# Mutating a minibinder against a Bacteroidota HTH asnC-type domain-containing protein

Target sequence: MDALDKTILEHLEFDGRSSMQDLSELTGLSRSAVFTRVKRMEDQGVIAGYTVRVNRKKLGMEIRAYCNVTLKLHERELLEEFEGNIGRHREVRSCFHLTGSFDYLVEVEVPNMEAYHRFITQRLAAMPNIATVQSMFVMKDILNK

Starting minibinder, 85 residues: SRPRDELRAAQLRLLRLLRRGYAEAGERLPPGISERAVADYPDNPVVVQFFEYYGKFFPENYPDSPAAGPVADAYAEFRRAVAAQ

Backbone model:
């Protein structure tokens, strides 16, 4: 990873639809040299993929919450069971296994507070081995990433 | 402003009544809005929506709770404060 690779990567993080021509002009490299570097970073997994940033509120997702989850039992099989099941819920946008007083941090997005209540009571808290769920609502997304 | 102050006061009262009512019912208030969040940001749309839902939900679903009447009264005050915005 040299300085030109870093420049390409940073620009792609800002504008993932940048053309080889745009990156060529930015770096002073030929388009073929840019292509080779981008391809290498993709093949090496430095570029893990491409996606879009979505304005979820414009899709009707008015409620975003982060849920601190603690399990009753911490046997490996039960942790794996939770991790395998949590990803099956459309409402779940991310889930992290954390060090600290809580076991998991779960990011949830839903249309409204009624949908949030249904998710918590019927899906999350209904899972086996759940001891506690403590949620916090996002009032403002400061960085808008 | 006086309308924002009235909204804040109504929400804080409603929050405290809901916390007490859920605790007395042996239930958890599904995720907390902190008193600080209400005090500092009473007109935030998420804060308002929380009380619009749970202020109505609790007395409808726990009508035998000693808190049901007080929550319903606080909810009515909250709704008037929202309308004044």
């Amino acid at each position: 990873m040299d300085a030109l690779d870093k420049t390409i990567l940073e620009h792609l993080e800002f504008d993932g639809r940048s053309s080889m021509q745009d990156l060529s002009e930015l770096t002073g490299l030929s388009r073929s040299a840019v292509f080779t570097r981008v391809k290498r970073m993709e093949d090496q997994g430095v570029i893990a993929g491409y996606t879009v940033r979505v304005n979820r509120k414009k899709l009707g997702m008015e409620i975003r919450a982060y849920c601190n989850v603690t399990l009753k039992l911490h046997e490996r099989e039960l942790l794996e069971e939770f991790e395998g099941n949590i990803g099956r819920h459309r409402e779940v946008r991310s889930c992290f296994h954390l060090t600290g007083s809580f076991d998991y941090l779960v990011e949830v997005e839903v249309p409204n507070m009624e949908a949030y209540h249904r998710f918590i009571t019927q899906r999350l808290a209904a899972m086996p081995n759940i001891a506690t769920v403590q949620s916090m609502f996002v009032m403002k997304d400061i960085l808008n990433k | 402003s006086r309308p924002r102050d009235e909204l804040r006061a109504a929400q804080l009262r409603l929050l405290r009544l809901l916390r007490r009512g859920y605790a007395e019912a042996g239930e958890r208030l599904p995720p907390g809005i902190s008193e600080r969040a209400v005090a500092d940001y009473p007109d935030n749309p998420v804060v308002v929506q929380f009380f619009e839902y749970y202020g109505k939900f609790f007395p409808e679903n726990y009508p035998d709770s000693p808190a049901a009447g007080p929550v319903a009264d606080a909810y009515a005050e909250f709704r008037r404060a929202v309308a004044a915005q």

The site on this asnC-type protein combines a helix face (Met113, Glu114, His117) with strand residues (Ile63, Val133 to Phe137) and a loop residue, Met139. The starting binder rests its third helix across it, with further contacts from its second helix and nearby loops. Nothing here is measured: every structure and binding effect is a computed prediction.

## Design 1: Pro31 to Ser

Binder Pro31 sits in a loop and has no consistent target contact. Our model estimates that serine leaves binding about unchanged. Ser31 only grazes target Gln134 and Ser135. Binder Gly32 gains a backbone hydrogen bond to Ser135 while binder Val47 loses target Met139, possibly an even trade. The starting design remains the running best.

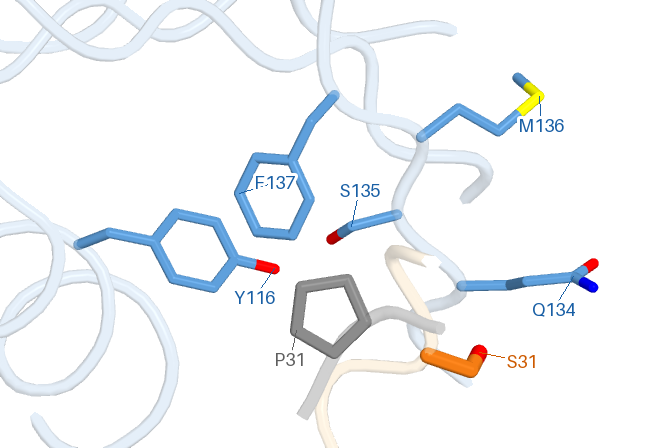
Pro31 to Ser near target Gln134 and Ser135, with the old side chain gray, the new one orange and target residues blue. In every panel, a dashed line is a polar contact in that particular model; the text counts only contacts that most of the models share.

## Design 2: Tyr54 to Val

Tyr54, on the binder's third helix, lies against target Met113 and His117 and hydrogen bonds to the histidine. The mutation makes predicted binding weaker. Val54 has no lasting contact, probably because it is too short to replace the ring, although binder Tyr53 picks up a hydrogen bond to His117. Tyr54 stays.

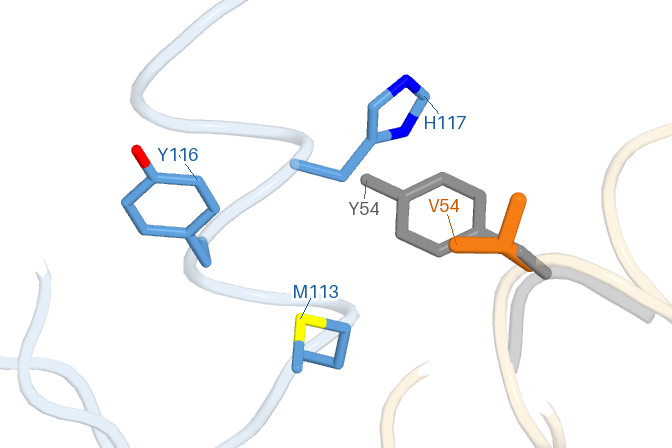
Tyr54 to Val beside target Met113, Tyr116 and His117.

## Design 3: Pro30 to Asn, Pro31 to Thr, Gln49 to Met

Neither loop proline holds a target contact, while Gln49, on the third helix, touches target Ile63 and Met113 and hydrogen bonds to the Met113 backbone. Predicted binding is improved, making this the running best.

Met49 rests on target Glu62 and Ile63, and the new loop residues make no regular contact. Methionine may suit the nonpolar Ile63, or removing the prolines may free the loop, but the effects cannot be separated.

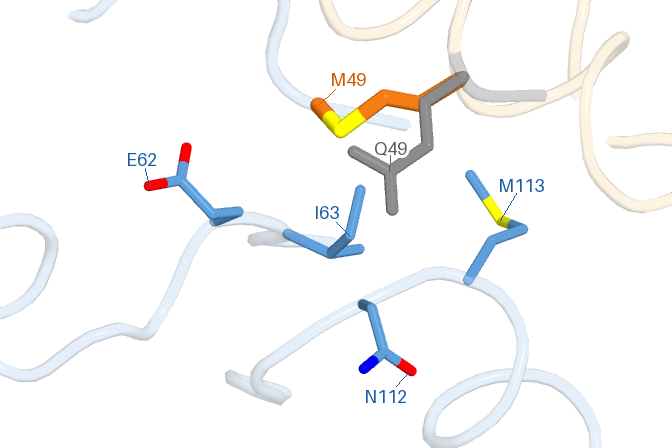
Gln49 to Met near target Glu62, Ile63 and Met113.

## Design 4: Ile33 to Trp, Phe57 to Gly

Loop residue Ile33 leans on target Phe137, and third-helix Phe57 on target His117. The model estimates that this pair sharply diminishes binding, so it is dropped. Trp33 still meets Phe137, but Gly57 loses His117. Glycine removes a ring and tends to destabilize helices, though the bulky tryptophan could also contribute.

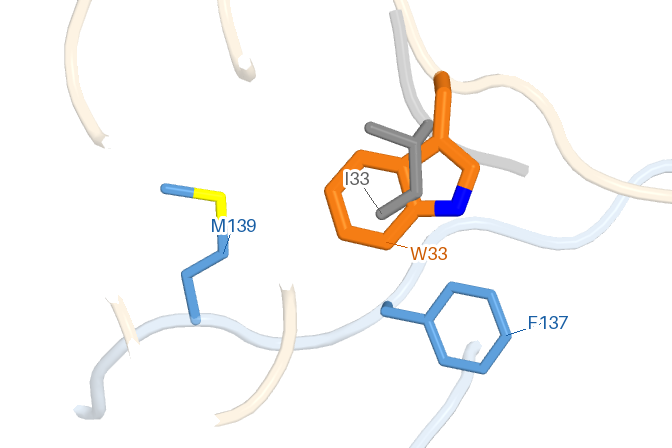
Ile33 to Trp beside target Phe137 and Met139.

## Design 5: Arg28 to Gln, Ser34 to Thr

In the binder loop, Arg28 hydrogen bonds to the backbone of target Ile130 and lies near the like charge of target Lys72. Ser34 has no regular partner. The mutations make little difference to predicted binding and are not kept. Neither new residue engages the target, so relief of repulsion may offset the lost bond.

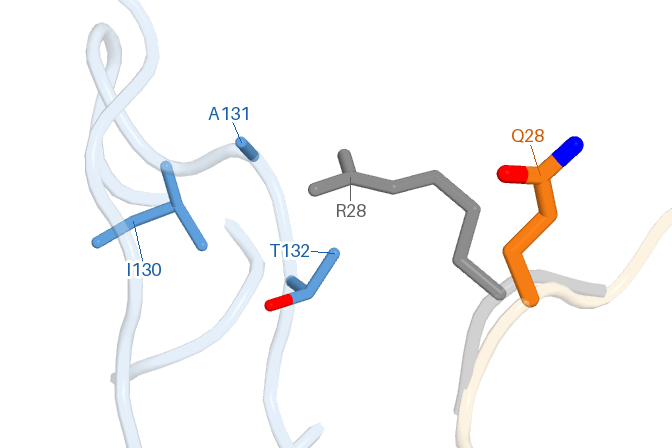
Arg28 to Gln near target Ile130, Ala131 and Thr132.

## Design 6: Val46 to Phe, Phe50 to Val, Tyr54 to Leu

Along the third helix, Val46 touches target Phe137, Phe50 bridges target Met113 and Phe137, and Tyr54 covers target Met113 and His117. Modelled binding is severely impaired, and the running best stands.

Phe46 moves to target Ile63 and Met139, Val50 keeps both partners, and Leu54 just brushes His117. The loop gains hydrogen bonds to the target strand, but binder Ile33 and Ala37 lose their packing. Redistributing bulk along the helix probably spoils the fit.

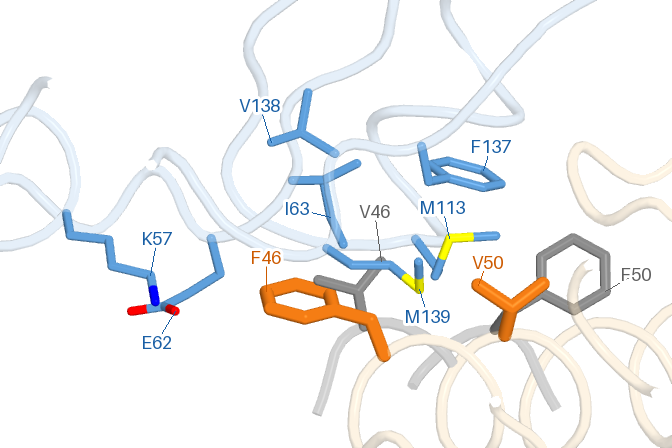
Val46 to Phe and Phe50 to Val among target Ile63, Met113, Phe137 and Met139.

## Design 7: Arg20 to Pro, Glu52 to Asp

Arg20, in the binder's first helix, and Glu52, in its third, have no persistent target contact. Our model estimates that the pair boosts binding, and both carry forward. The replacements do not engage the target either, so the contacts leave this gain unexplained.

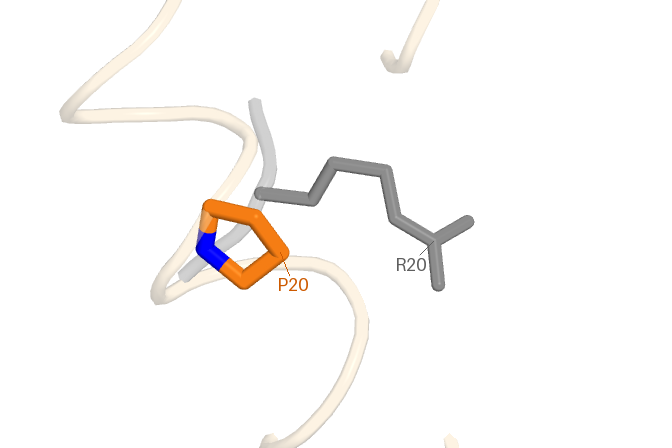
Arg20 to Pro, with no target residue close enough to draw.

## Design 8: Gly32 to Asn, Asn44 to Val, Met49 to Asn

In the binder's loops, Gly32 skims target Ser135 and Met136, while Asn44 touches target Met139 and hydrogen bonds to its backbone. Met49 rests on target Ile63. The mutations make predicted binding much weaker and are discarded.

Asn32 forms a backbone hydrogen bond with Ser135, but Val44 keeps only its packing and Asn49 hardly reaches Ile63. Losing the polar anchor and the long nonpolar side chain plausibly outweighs the new bond.

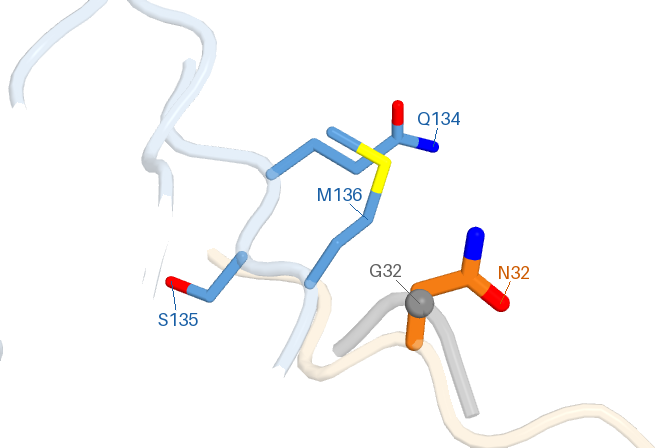
Gly32 to Asn beside target Gln134, Ser135 and Met136.

## Design 9: Arg28 to Tyr, Phe50 to Leu, Tyr54 to Ser

In the running best, Arg28 hydrogen bonds to the backbone of target Ala131, and the two rings cover target Met113, His117 and Phe137. Computed binding is greatly impaired, so nothing carries forward.

Tyr28 finds target Ile120, Thr121, Ala125 and Val133, and Leu50 keeps its partners. However, Ser54 loses contact, and binder Ile33 and Val46 leave Phe137. The new patch apparently cannot make up for a depleted aromatic core.

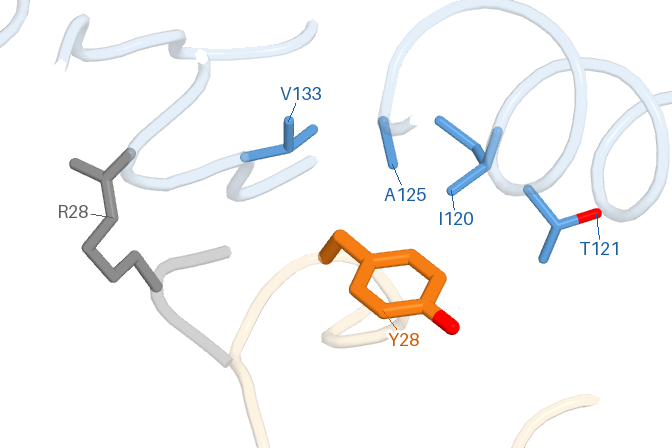
Arg28 to Tyr near target Ile120, Thr121, Ala125 and Val133, with the old binder laid onto the new pose.

## Design 10: Tyr54 to Phe

This mutation removes only the hydroxyl from Tyr54, which touches target Met113 and hydrogen bonds to target His117. The model estimates that it boosts binding, giving a new running best.

Phe54 lies against target Tyr116 and His117, while binder Glu27 and Tyr53 now hydrogen bond to the histidine. Together with the valine result, this suggests that position 54 needs the ring and that other residues can supply the polar contacts.

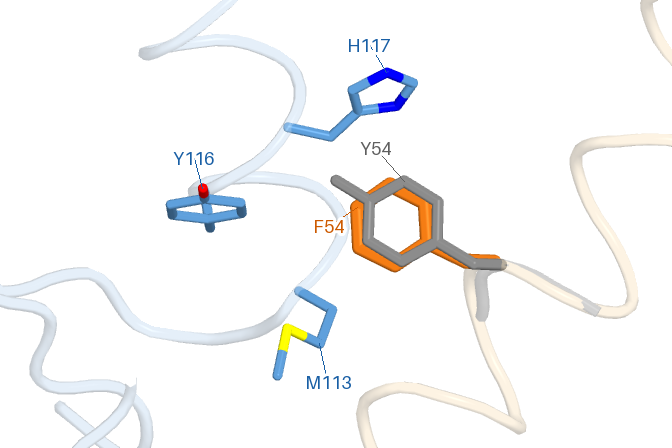
Tyr54 to Phe beside target Met113, Tyr116 and His117.

## Design 11: Phe50 to Glu

Binder Phe50 spans target Met113 and Phe137. Glutamate makes predicted binding far weaker and is rejected. Glu50 retains only Phe137, the binder shifts, and its Glu27, Ile33 and Ala37 lose contacts. The likely cause is the cost of burying a charge against two nonpolar side chains.

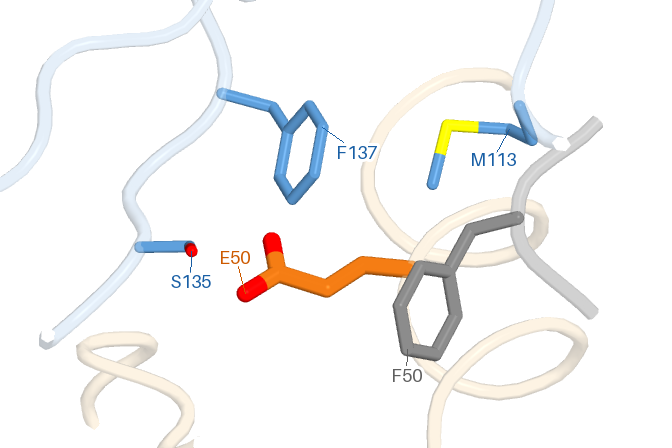
Phe50 to Glu near target Met113, Ser135 and Phe137.

## Design 12: Ala37 to Met, Phe54 to Asp, Phe57 to Tyr

Second-helix Ala37 touches target Met139, Phe54 touches target Tyr116 and His117, and Phe57 also meets His117. Predicted binding is heavily impaired, and the set is dropped. The model cannot place this binder reliably, so its new contacts are unknown. Swapping the ring at 54 for a charge is a reasonable suspect, but it is not tested alone.

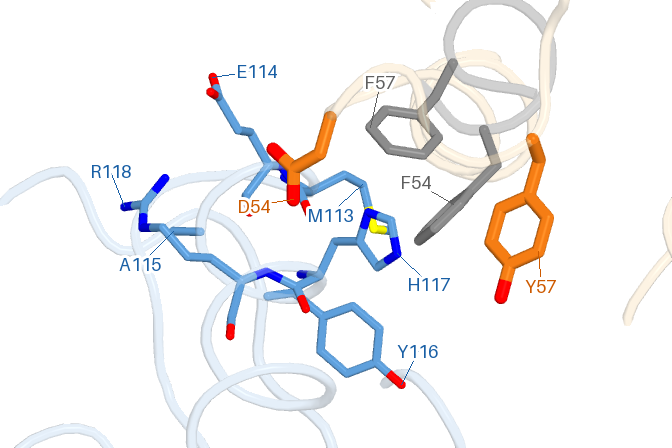
Phe54 to Asp and Phe57 to Tyr near target Tyr116 and His117, with the variant laid onto the earlier design's pose.

## Design 13: Asn30 to Thr

Binder Asn30 pairs its backbone with that of target Ser135. Our model estimates essentially no change in binding, so Asn30 stays. Thr30 makes backbone hydrogen bonds with target Val133 and Ser135 and touches Gln134 between them. Either residue can offer this main-chain pairing, which may explain the tolerance.

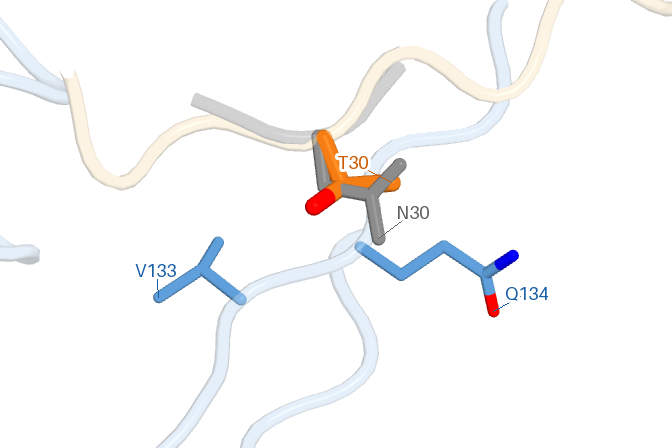
Asn30 to Thr beside target Val133 and Gln134.

## Design 14: Asp5 to Arg, Ala37 to Thr, Pro59 to Ile

Ala37 rests on target Met139, while first-helix Asp5 and third-helix Pro59 have no regular target contact. The mutations make predicted binding stronger, and all join the running best. Thr37 only grazes Met139, and the other two remain unengaged, so contacts do not account for the gain. Replacing a proline might steady the third helix.

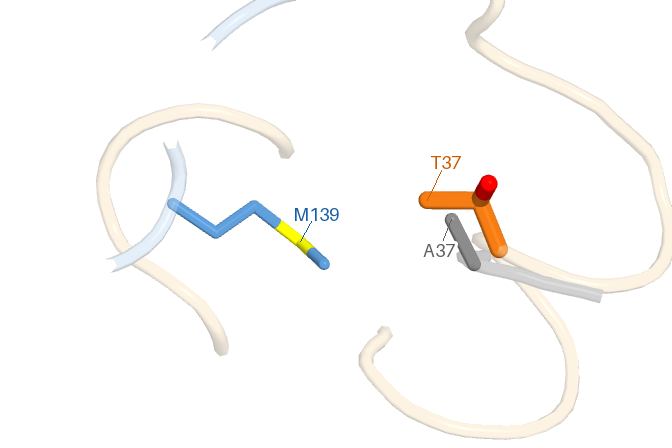
Ala37 to Thr beside target Met139.

## Design 15: Pro20 to Arg, Glu27 to Arg, Asn30 to Pro

Pro20 has no target partner, Glu27 hydrogen bonds to target His117, and Asn30 runs along target Val133 to Ser135. Modelled binding is strongly impaired, and the running best is retained.

Neither arginine holds a contact, Pro30 merely brushes target Tyr116 and His117, and binder Thr31 loses target Phe137. Proline lacks a backbone NH and probably disrupts the strand pairing, though losing the Glu27 bond may matter too.

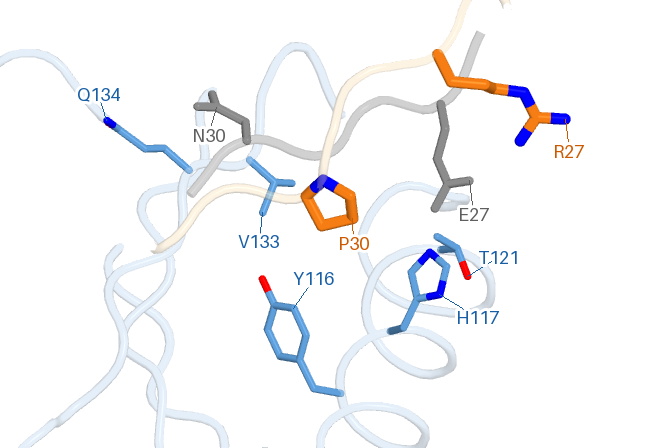
Asn30 to Pro and Glu27 to Arg near target Tyr116, His117, Val133 and Gln134.

## Design 16: Glu27 to Gly, Arg28 to Val, Phe50 to Trp

Glu27 bonds to target His117, Arg28 skims target Ala125, Ile130 and Ala131, and Phe50 bridges target Met113 and Phe137. The model estimates greatly diminished binding, so these mutations are left behind.

Gly27 loses its contact, Val28 makes a backbone hydrogen bond to His117 and touches target Thr121, and Trp50 keeps both partners. Binder Asn30 and Thr31 lose contacts with the target strand. The larger ring or the altered loop could be responsible.

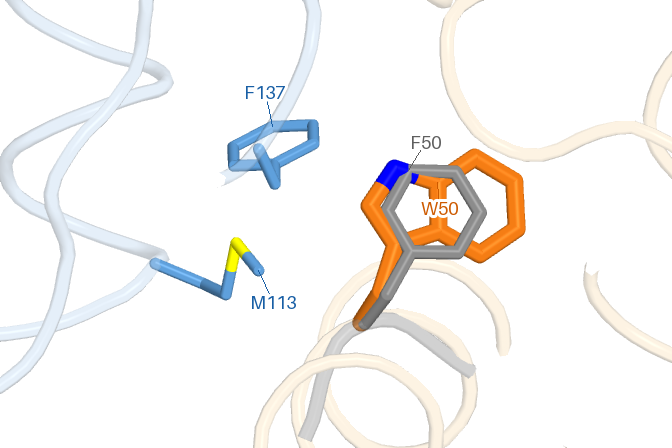
Phe50 to Trp beside target Met113 and Phe137.

## The resulting binder

Design 14 is the overall best, with a confidently modelled interface and far better predicted binding than the start. It carries Arg5, Pro20, Asn30, Thr31, Thr37, Met49, Asp52, Phe54 and Ile59.

Final sequence: SRPRRELRAAQLRLLRLLRPGYAEAGERLNTGISERTVADYPDNPVVVMFFDYFGKFFIENYPDSPAAGPVADAYAEFRRAVAAQ

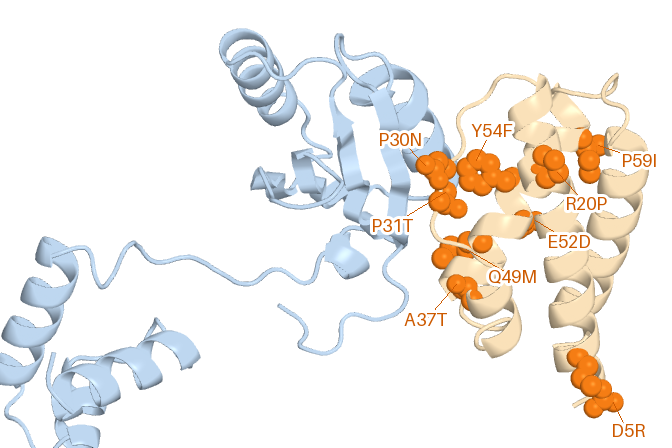
The whole final complex, with the target pale blue, the binder pale orange and side chains that differ from the start as orange spheres.

## What this target wants

The predictions favor an aromatic face on the binder's third helix: Phe50 across target Met113 and Phe137, Phe54 against target Tyr116 and His117, and Tyr53 and Phe57 around that histidine. Positions 50 and 54 have the clearest evidence because they are mutated alone. Hydrophobic binder residues extend the patch, with Met49 on target Ile63, Ile33 and Val46 on target Phe137, and Tyr41 on target Met139.

Around this core, they favor binder positions 30 and 32 pairing with the backbone of target Ser135, a hydrogen-bonding partner such as Glu27 for target His117, and Asn44 holding the backbone of target Met139.

They argue against a charge at 50 or a small side chain at 54. Proline at 30, glycine at 57 and other sizes at 50 also look risky, although that evidence comes only from combined mutations.